The target is a DUF4352 domain-containing protein from Crossiella.

Target sequence: MKRAAFATAVCGLTLGATGCLPALPEQHGASGQYTASVPRTAQFGQRYSWADGVSVEFSRPTTLSSPLIGPGRRGVQLTMTVSNGGSAPLRLPMTKLDGTFSERGTGRIVDAEPLVDKVGKIGISPDAPELPAGRSVHWQIGFSVSDQAGTLLVAASPEQGTKYQDVTFAGEV

Starting nanobody sequence: QVQLQESGGGLVQAGGSLRLSCAASGSSIGGGIAGWYRQAPGKQREFVAISFGGIAFYAGSVKGRFTISRDNAKNTVYLQMNSLEPEDTAVYYCNVLKDKKQYWGQGTQVTVSA

The two are predicted to dock like this:
């Protein structure tokens, strides 16, 4: 027995000279009776909530420098915030993050390769403890993308293979 | 597997309007990026517009004149092109990116005469 998830988040304009989107309303997943006509999508800076109150948000991307970035590529970094408004713990090492990058000029698709840097604390620790109900966590998430302007897409779930079906977050980088 | 079919191209006088349609079959395009690219003879394919969720991005050369929209129930993407200029002459391609797979239509010719 589930019901309406009522959380509205307003994401403000990020600091910087780049074109920032205006404040965005929170996106909500339909409870239980979901039709195919309502895709699970959000923009960077916008919080997505599942019916039970678990939510995920990604910050707007910033530049990430790393020696792990190969030629013709560049790094981007986002803060992922997972908030557990549900009733059961979340197993954070089961987080799904799957990146794709679409080059704006040509439409060419490249993988958005995960960057993990233990010293710089980029990436979700495989030893992360469960996230108890009522708590939140912030992760620094890195991707390597092409050196062209384009759109980053991140398919994400706070606990892969469970009721938290993937949501695709996207934005310019 | 997604298959895309563009329609609505043709010959139009400068200042005129056309509406392109891209019908998808095989799978829903919801949750993906849908968009339009164009290629004039002898040039590289260039970005025109994309739609993801409820937002759209446009090339600077078409902003304010072109509008992308989508109808997920009809599995169709549209490009409304107003105030057409001869420089808009090109083959227009529909593109969908979903589940790490990219699909292209075969293109529809738009020709804008002076």
């Amino acid at each position: 027995m589930k019901r309406a998830a009522f959380a509205t988040a307003v994401c403000g304009l990020t600091l910087g000279a780049t074109g920032c989107l205006p404040a965005l309303p929170e996106q909500h997943g339909a409870s239980g009776q979901y039709t195919a006509s309502v895709p699970r999508t959000a923009q960077f800076g916008q919080r997505y909530s599942w019916a039970d109150g678990v939510s995920v948000e990604f910050s707007r991307p910033t530049t990430l420098s790393s020696p792990l970035i190969g030629p013709g590529r560049r790094g981007v970094q986002l803060t992922m915030t997972v908030s557990n408004g549900g009733s059961a713990p979340l197993r954070l090492p089961m987080t799904k993050l799957d990146g794709t990058f679409s080059e704006r000029g040509t439409g060419r698709i490249v993988d958005a390769e995960p960057l993990v840097d233990k010293v710089g604390k980029i990436g979700i620790s495989p030893d992360a403890p469960e996230l108890p109900a009522g708590r939140s966590v912030h992760w620094q998430i890195g991707f390597s993308v092409s050196d062209q302007a384009g759109t980053l897409l991140v398919a994400a779930s706070p606990e892969q293979g469970t009721k938290y079906q993937d949501v695709t977050f996207a934005g310019e980088v | 597997q997604v298959q895309l079919q563009e329609s609505g191209g043709g010959l139009v006088q400068a200042g005129g309007s056309l509406r392109l349609s891209c019908a998808a079959s095989g799978s829903s395009i919801g949750g993906g990026i849908a968009g339009w690219y164009r290629q004039a003879p002898g040039k590289q394919r260039e970005f025109v517009a994309i739609s993801f969720g409820g937002i759209a991005f446009y090339a600077g050369s078409v902003k304010g004149r072109f509008t992308i929209s989508r109808d997920n129930a009809k599995n169709t993407v549209y490009l409304q092109m107003n105030s057409l200029e001869p420089e808009d002459t090109a083959v227009y391609y529909c593109n969908v990116l979903k589940d790490k797979k990219q699909y292209w239509g075969q293109g529809t010719q738009v020709t804008v005469s002076a």

All structures and binding effects described here are predicted by computation, and none has been measured.

## Candidate 1

G30L/G53E is predicted to diminish binding relative to the starting design, which remains the running best. The swaps put a leucine in CDR1 and a charged glutamate in CDR2, both in place of flexible glycines. Neither design can be placed reliably on the target, so contacts cannot explain the difference.

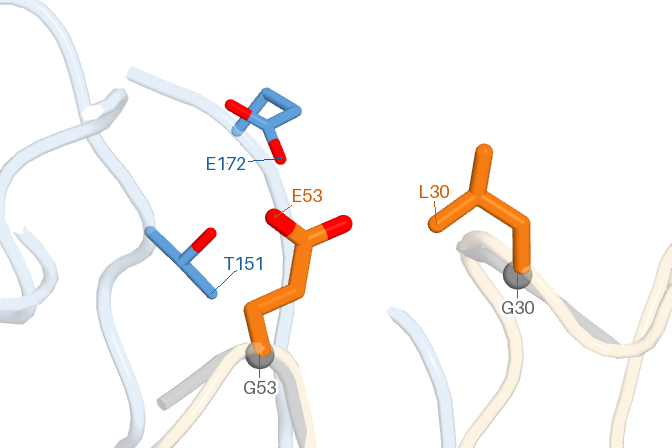
G30L/G53E with the old binder laid onto the new pose, showing old residues in gray, new side chains in orange, and target Thr151 and Glu172 in blue. Only one of the repeated predictions is pictured each time, with dashes for its possible hydrogen bonds; the text goes by what most predictions agree on, which may be fewer bonds.

## Candidate 2

G31A/Q102I is also predicted to diminish binding and is dropped. It adds a methyl group in CDR1 and trades a hydrogen-bonding amide in CDR3 for a branched hydrocarbon. The binding position is still uncertain, leaving the cause open.

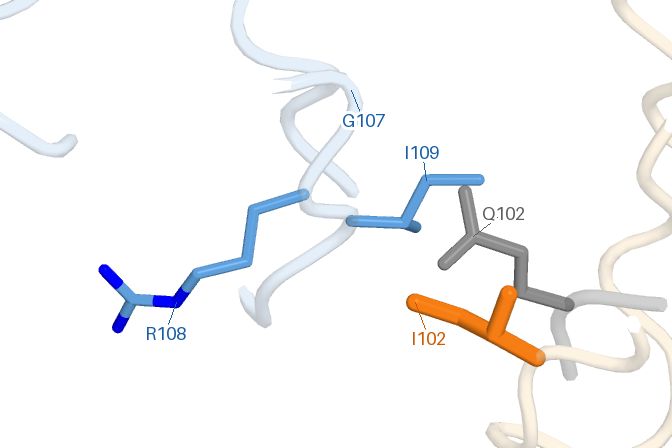
Q102I beside target Gly107, Arg108 and Ile109.

## Candidate 3

Two CDR2 swaps, I55L/F57L, are predicted to boost binding and give a new running best. The binder now takes a defined position, with its Leu55 against target Gln43 and its Leu57 against target Glu172. Both target residues have polar tips on hydrocarbon stems that a leucine could cover, but the effects of the two swaps cannot be separated.

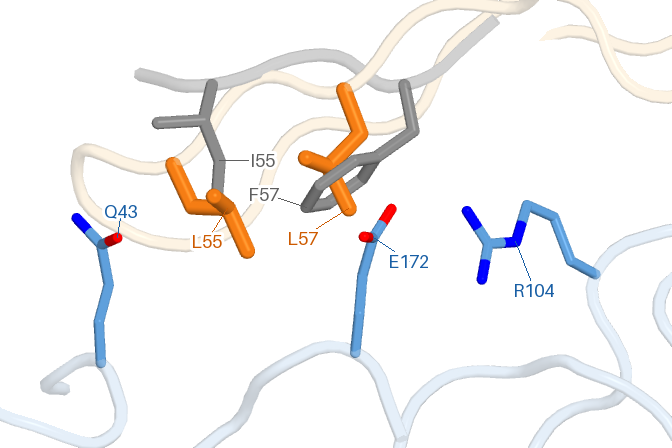
I55L/F57L with target Gln43, Arg104 and Glu172.

## Candidate 4

With G30L/N95L/D99N, binding is predicted to diminish sharply, so the running best stands. Beforehand, binder Gly30 only grazes target Pro39, while Asn95 and Asp99 in CDR3 make no consistent contact. Afterward, the binder has no dependable placement. So little direct contact is at stake that it does not explain the loss.

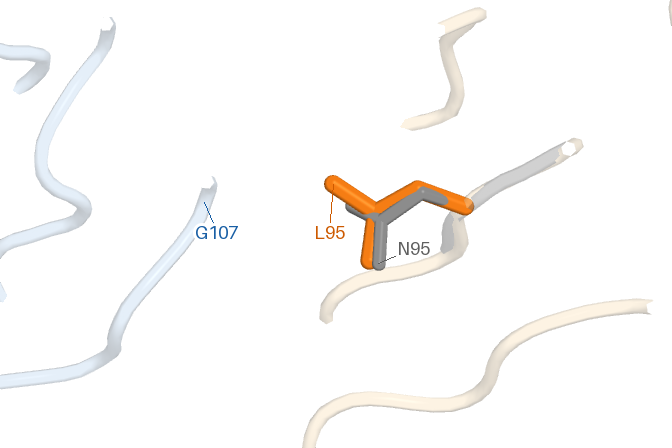
N95L near target Gly107, with the variant laid onto the earlier pose.

## Candidate 5

F52Y/G54T/L97I is predicted to diminish binding greatly and is not kept. In the running best, binder Phe52 rests on target Thr41, Thr168 and Ala170, binder Gly54 brushes target Gln43, and binder Leu97 covers target Ile109 and Leu153. The variant loses its defined position. The added hydroxyl at 52, or branching close to the backbone at 54 or 97, may disturb that fit.

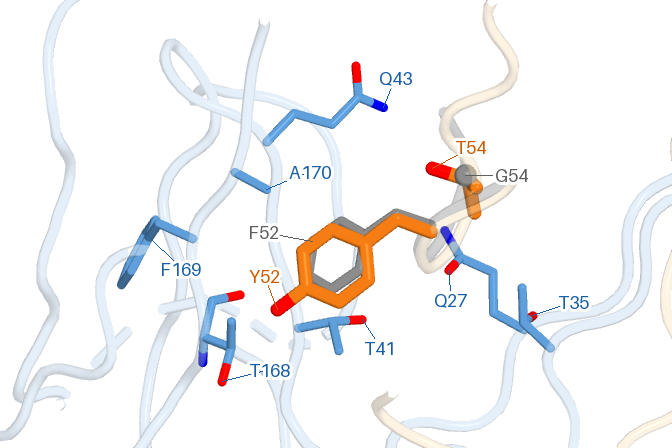
F52Y/G54T laid onto the earlier pose, among target residues including Thr41, Gln43, Thr168 and Ala170.

## Candidate 6

L57F/L97Y/D99N is predicted to boost binding greatly and becomes the running best, with Leu55 retained. The restored Phe57 spans target Thr151, Ala170, Gly171 and Glu172, where leucine reached only Glu172. In CDR3, Tyr97 keeps the contact with target Ile109 and exchanges Leu153 for Thr100. Binder position 99 still has no lasting contact.

The binder also shifts: its Ile33 meets target Ile109, and its Phe52 leaves target Ala170 while gaining Pro39 and Leu153. Broad aromatic rings plausibly cover these strands better than leucines do, though no single swap can take the credit.

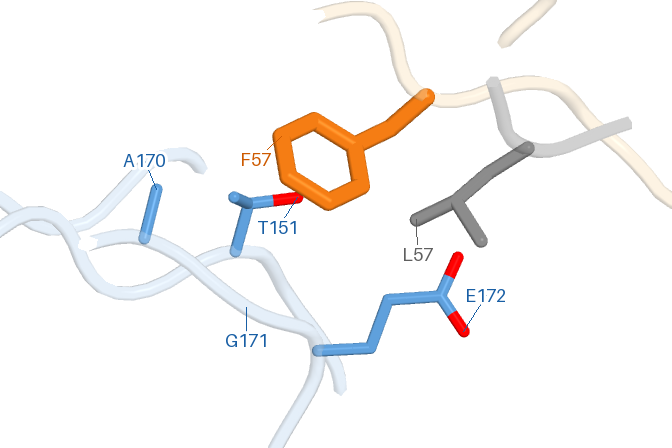
L57F with target Thr151, Ala170, Gly171 and Glu172.

## Candidate 7

For I33L/G54D/Y97F, the prediction is diminished binding, and the running best is unchanged. Binder Leu33 loses the isoleucine's contact with target Leu153, and binder Phe97 loses the tyrosine's contact with target Thr100, although both still reach Ile109. Binder Asp54 only skims target Val38 and Thr41. The lost contacts suggest that isoleucine's shape, tyrosine's hydroxyl or both help fill this patch.

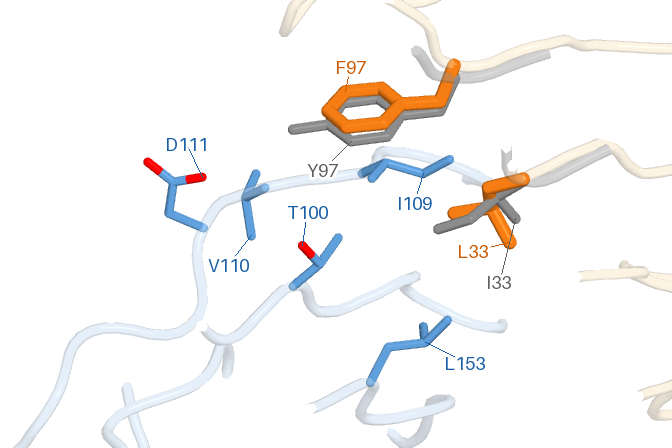
I33L/Y97F with target Thr100, Ile109, Val110, Asp111 and Leu153.

## Candidate 8

G30L/G54D/N95L is predicted to boost binding, and all three swaps join the running best. Where binder Gly30 merely brushed target Ser37, Leu30 lies along the loop of Ala36, Ser37 and Val38. Binder Asp54 stays in marginal contact with target Thr41, and binder Leu95 grazes target Gly107 and Ile109.

Elsewhere, framework Tyr37 gains hydrogen bonds to the backbone of target Glu103 and Arg104, and binder Leu55 reaches target Ala170, while binder Ile50 loosens from target Thr151. Added hydrophobic cover and the new hydrogen bonds may both help. Each swap appeared earlier in a losing candidate, so the surrounding sequence seems to matter.

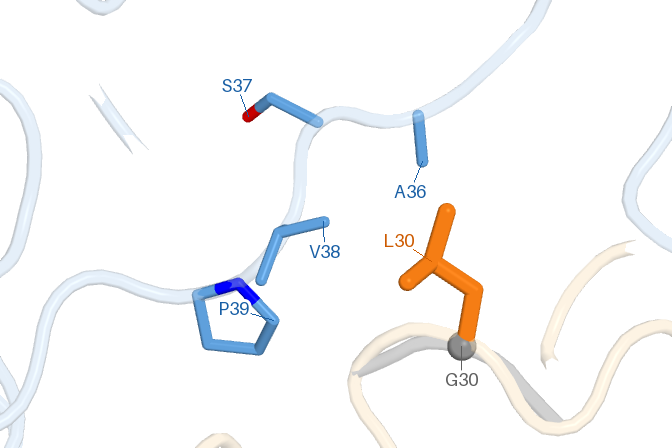
G30L beside target Ala36, Ser37, Val38 and Pro39, with the old binder laid onto the new pose.

## Candidate 9

S27M/S28H/Y58E leaves predicted binding about the same and is not adopted. In CDR1, position 27 makes no regular contact with either side chain, and His28 gains only a glancing one with target Tyr34. Glu58 in CDR2 skims target Glu172, as the tyrosine did. These peripheral positions appear tolerant, even though binder Lys100 stops packing against target Asp111.

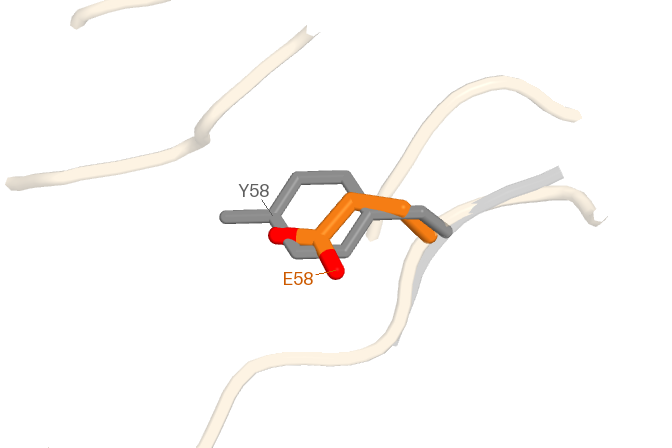
Y58E, with no target residue close enough to be drawn.

## Candidate 10

S27I/S28I/I33N is predicted to diminish binding severely and is discarded. The two CDR1 serines have no stable target contact, whereas binder Ile33 sits against target Ile109 and Leu153. The variant cannot be positioned with confidence. A polar amide facing that hydrophobic pair is a likely cause, although the new isoleucines could also alter the loop.

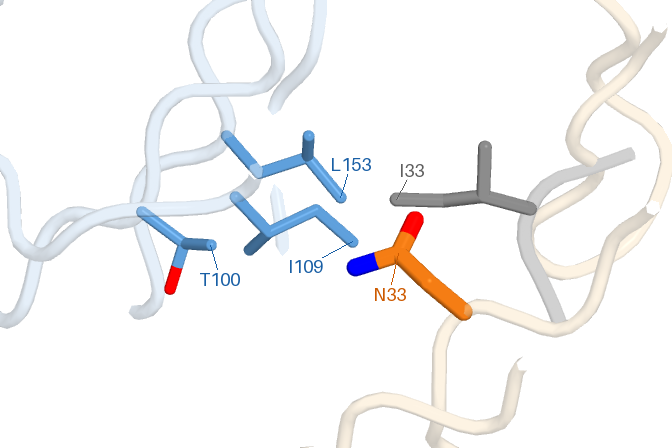
I33N with target Thr100, Ile109 and Leu153.

## Candidate 11

Under S28H/L55P/F57H, predicted binding diminishes steeply, and the running best holds. Binder Leu55 had contacted target Thr41, Ala42 and Ala170, while binder Phe57 covered the patch around target Gly171. No reliable arrangement remains. Proline may distort CDR2, and histidine offers a smaller, more polar ring. His28 is a less likely cause, having been tolerated in candidate 9.

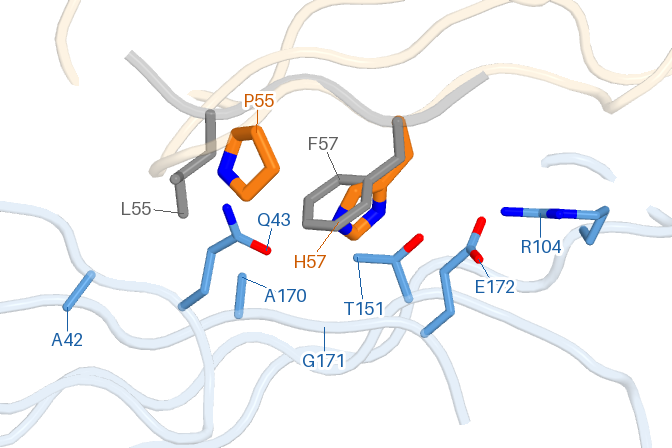
L55P/F57H laid onto the earlier pose, near target residues including Ala42, Thr151, Ala170 and Glu172.

## Candidate 12

G26S/I33F/Y97F is predicted to diminish binding by a wide margin and is set aside. Binder Gly26 has no steady partner, but Ile33 and Tyr97 together cover target Thr100, Ile109 and Leu153. After the swaps, the binder's placement is uncertain. Phenylalanine may be too bulky at 33, and removing the hydroxyl at 97 may add to the cost.

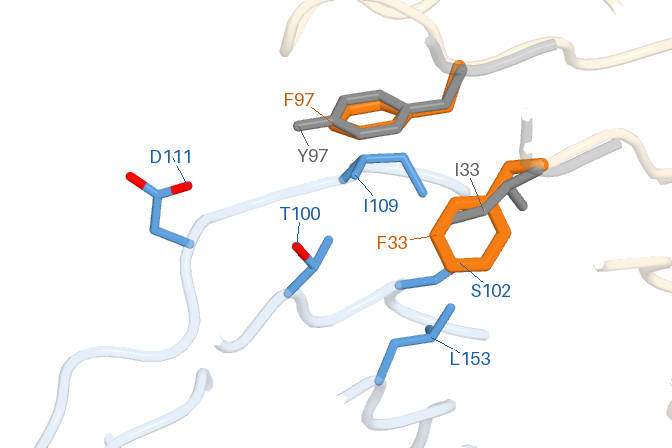
I33F/Y97F with target Thr100, Ser102, Ile109, Asp111 and Leu153.

## Candidate 13

The swaps I33M/I50F/F57Y are predicted to diminish binding substantially, and none is kept. Binder Met33 holds target Ile109 and Leu153 and adds Thr100. Phe50 in CDR2 presses on target Ser102, Thr151 and Leu153, where isoleucine made only light contacts. Binder Tyr57 keeps the phenylalanine's partners and hydrogen-bonds to the backbone of target Ala170.

These richer contacts do not explain the result. Crowding, or the cost of burying a hydroxyl, might outweigh them.

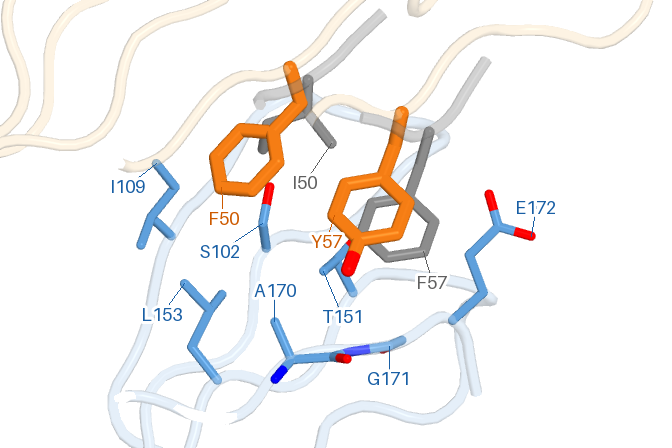
I50F/F57Y among target residues including Ser102, Thr151, Leu153 and Ala170.

## Candidate 14

F57M/Y97W is predicted to diminish binding strongly, leaving the running best in place. Binder Met57 retains target Thr151 and Gly171 but loses Ala170 and Glu172. Binder Trp97 stays on target Ile109 and trades Thr100 for Val110. Packing also disappears between binder Leu55 and target Ala170, and between binder Lys100 and target Asp111. A flexible chain may replace the flat ring at 57 poorly, and the larger ring at 97 may displace its neighbors.

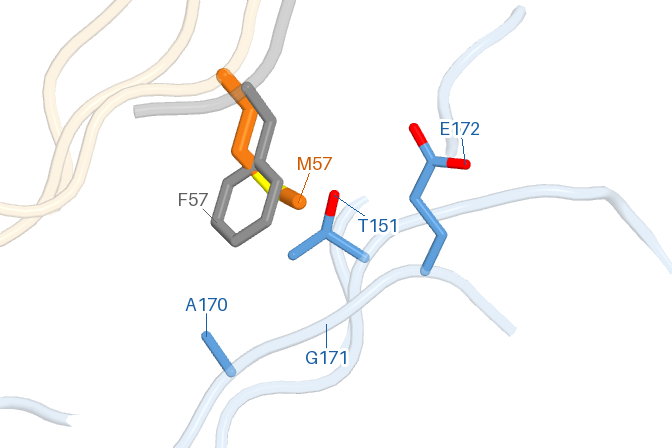
F57M with target Thr151, Ala170, Gly171 and Glu172.

## Candidate 15

With G26R/S28L/L30N, predicted binding is essentially unchanged, and the running best stays. CDR1 positions 26 and 28 lack persistent contacts before and after. Binder Asn30 replaces leucine's packing with a hydrogen bond to the backbone of target Ser37, which may be a roughly even trade. Binder Lys100 again loses its packing against target Asp111 without an evident net cost.

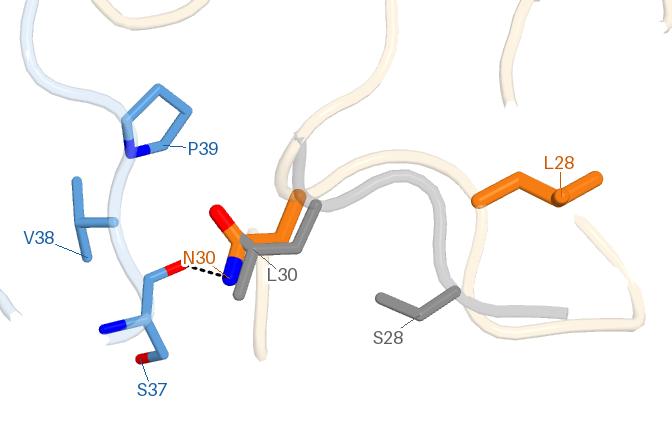
S28L/L30N near target Ser37, Val38 and Pro39, with the old binder laid onto the new pose.

## Candidate 16

S28G/D54E/F57K is predicted to diminish binding heavily and is not carried forward. Binder Ser28 and Asp54 had little or no contact, whereas Phe57 lay across target Thr151, Ala170, Gly171 and Glu172. The variant has no well-defined position. Losing the ring is the likeliest cause, and any attraction between the lysine and target Glu172 apparently fails to compensate.

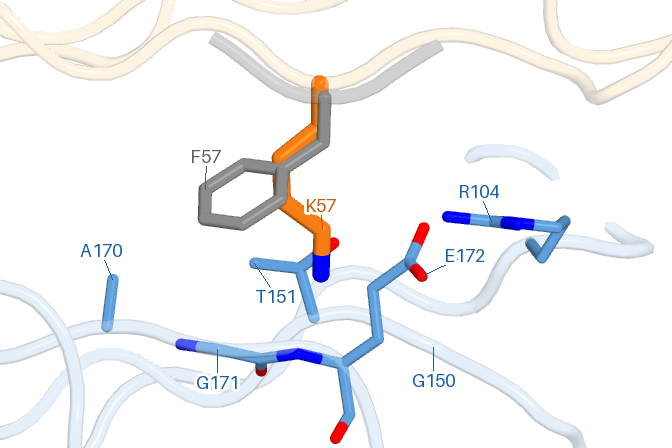
F57K laid onto the earlier pose, near target residues including Thr151, Ala170, Gly171 and Glu172.

## The overall best and what the predictions favor

Candidate 8 is the overall best. It carries G30L/G54D/I55L/N95L/L97Y/D99N and is predicted to bind far better than the starting design, through a confidently modelled interface.

Final sequence: QVQLQESGGGLVQAGGSLRLSCAASGSSILGGIAGWYRQAPGKQREFVAISFGDLAFYAGSVKGRFTISRDNAKNTVYLQMNSLEPEDTAVYYCLVYKNKKQYWGQGTQVTVSA

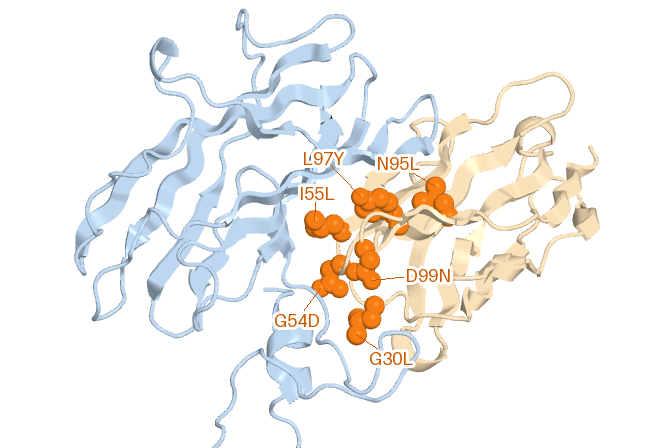
The whole final complex, with the target in pale blue, the binder in pale orange and the side chains that differ from the start as orange spheres.

The predictions favor closely fitted hydrophobic and aromatic side chains across the target's strands. Binder Ile33 and Tyr97 cover the patch of target Thr100, Ile109 and Leu153. In CDR2, Phe52 meets target Pro39, Thr41, Leu153 and Thr168, Leu55 meets target Thr41, Ala42 and Ala170, and Phe57 spans target Thr151 and Ala170 through Glu172. At binder position 30, either leucine packing or an asparagine hydrogen bond appears to suit the loop around target Ser37.

Polar contacts complete the modelled interface. Binder Tyr37 hydrogen-bonds to the backbone of target Glu103 and Arg104, binder Gln102 does the same with target Gly107 and Ile109, and binder Lys100 forms a salt bridge with target Asp111. Framework Phe47 and Trp104 rest against target Arg104 and Gly107, respectively.

Binder positions 26, 27, 28 and 58 appear to allow variation. Because swaps came in groups, individual preferences remain inferences, but the predictions favor keeping Ile33, Phe52, Leu55, Phe57 and Tyr97. They disfavor a polar or bulkier residue at 33, proline at 55, a polar or flexible side chain at 57, and even close aromatic substitutes for Tyr97.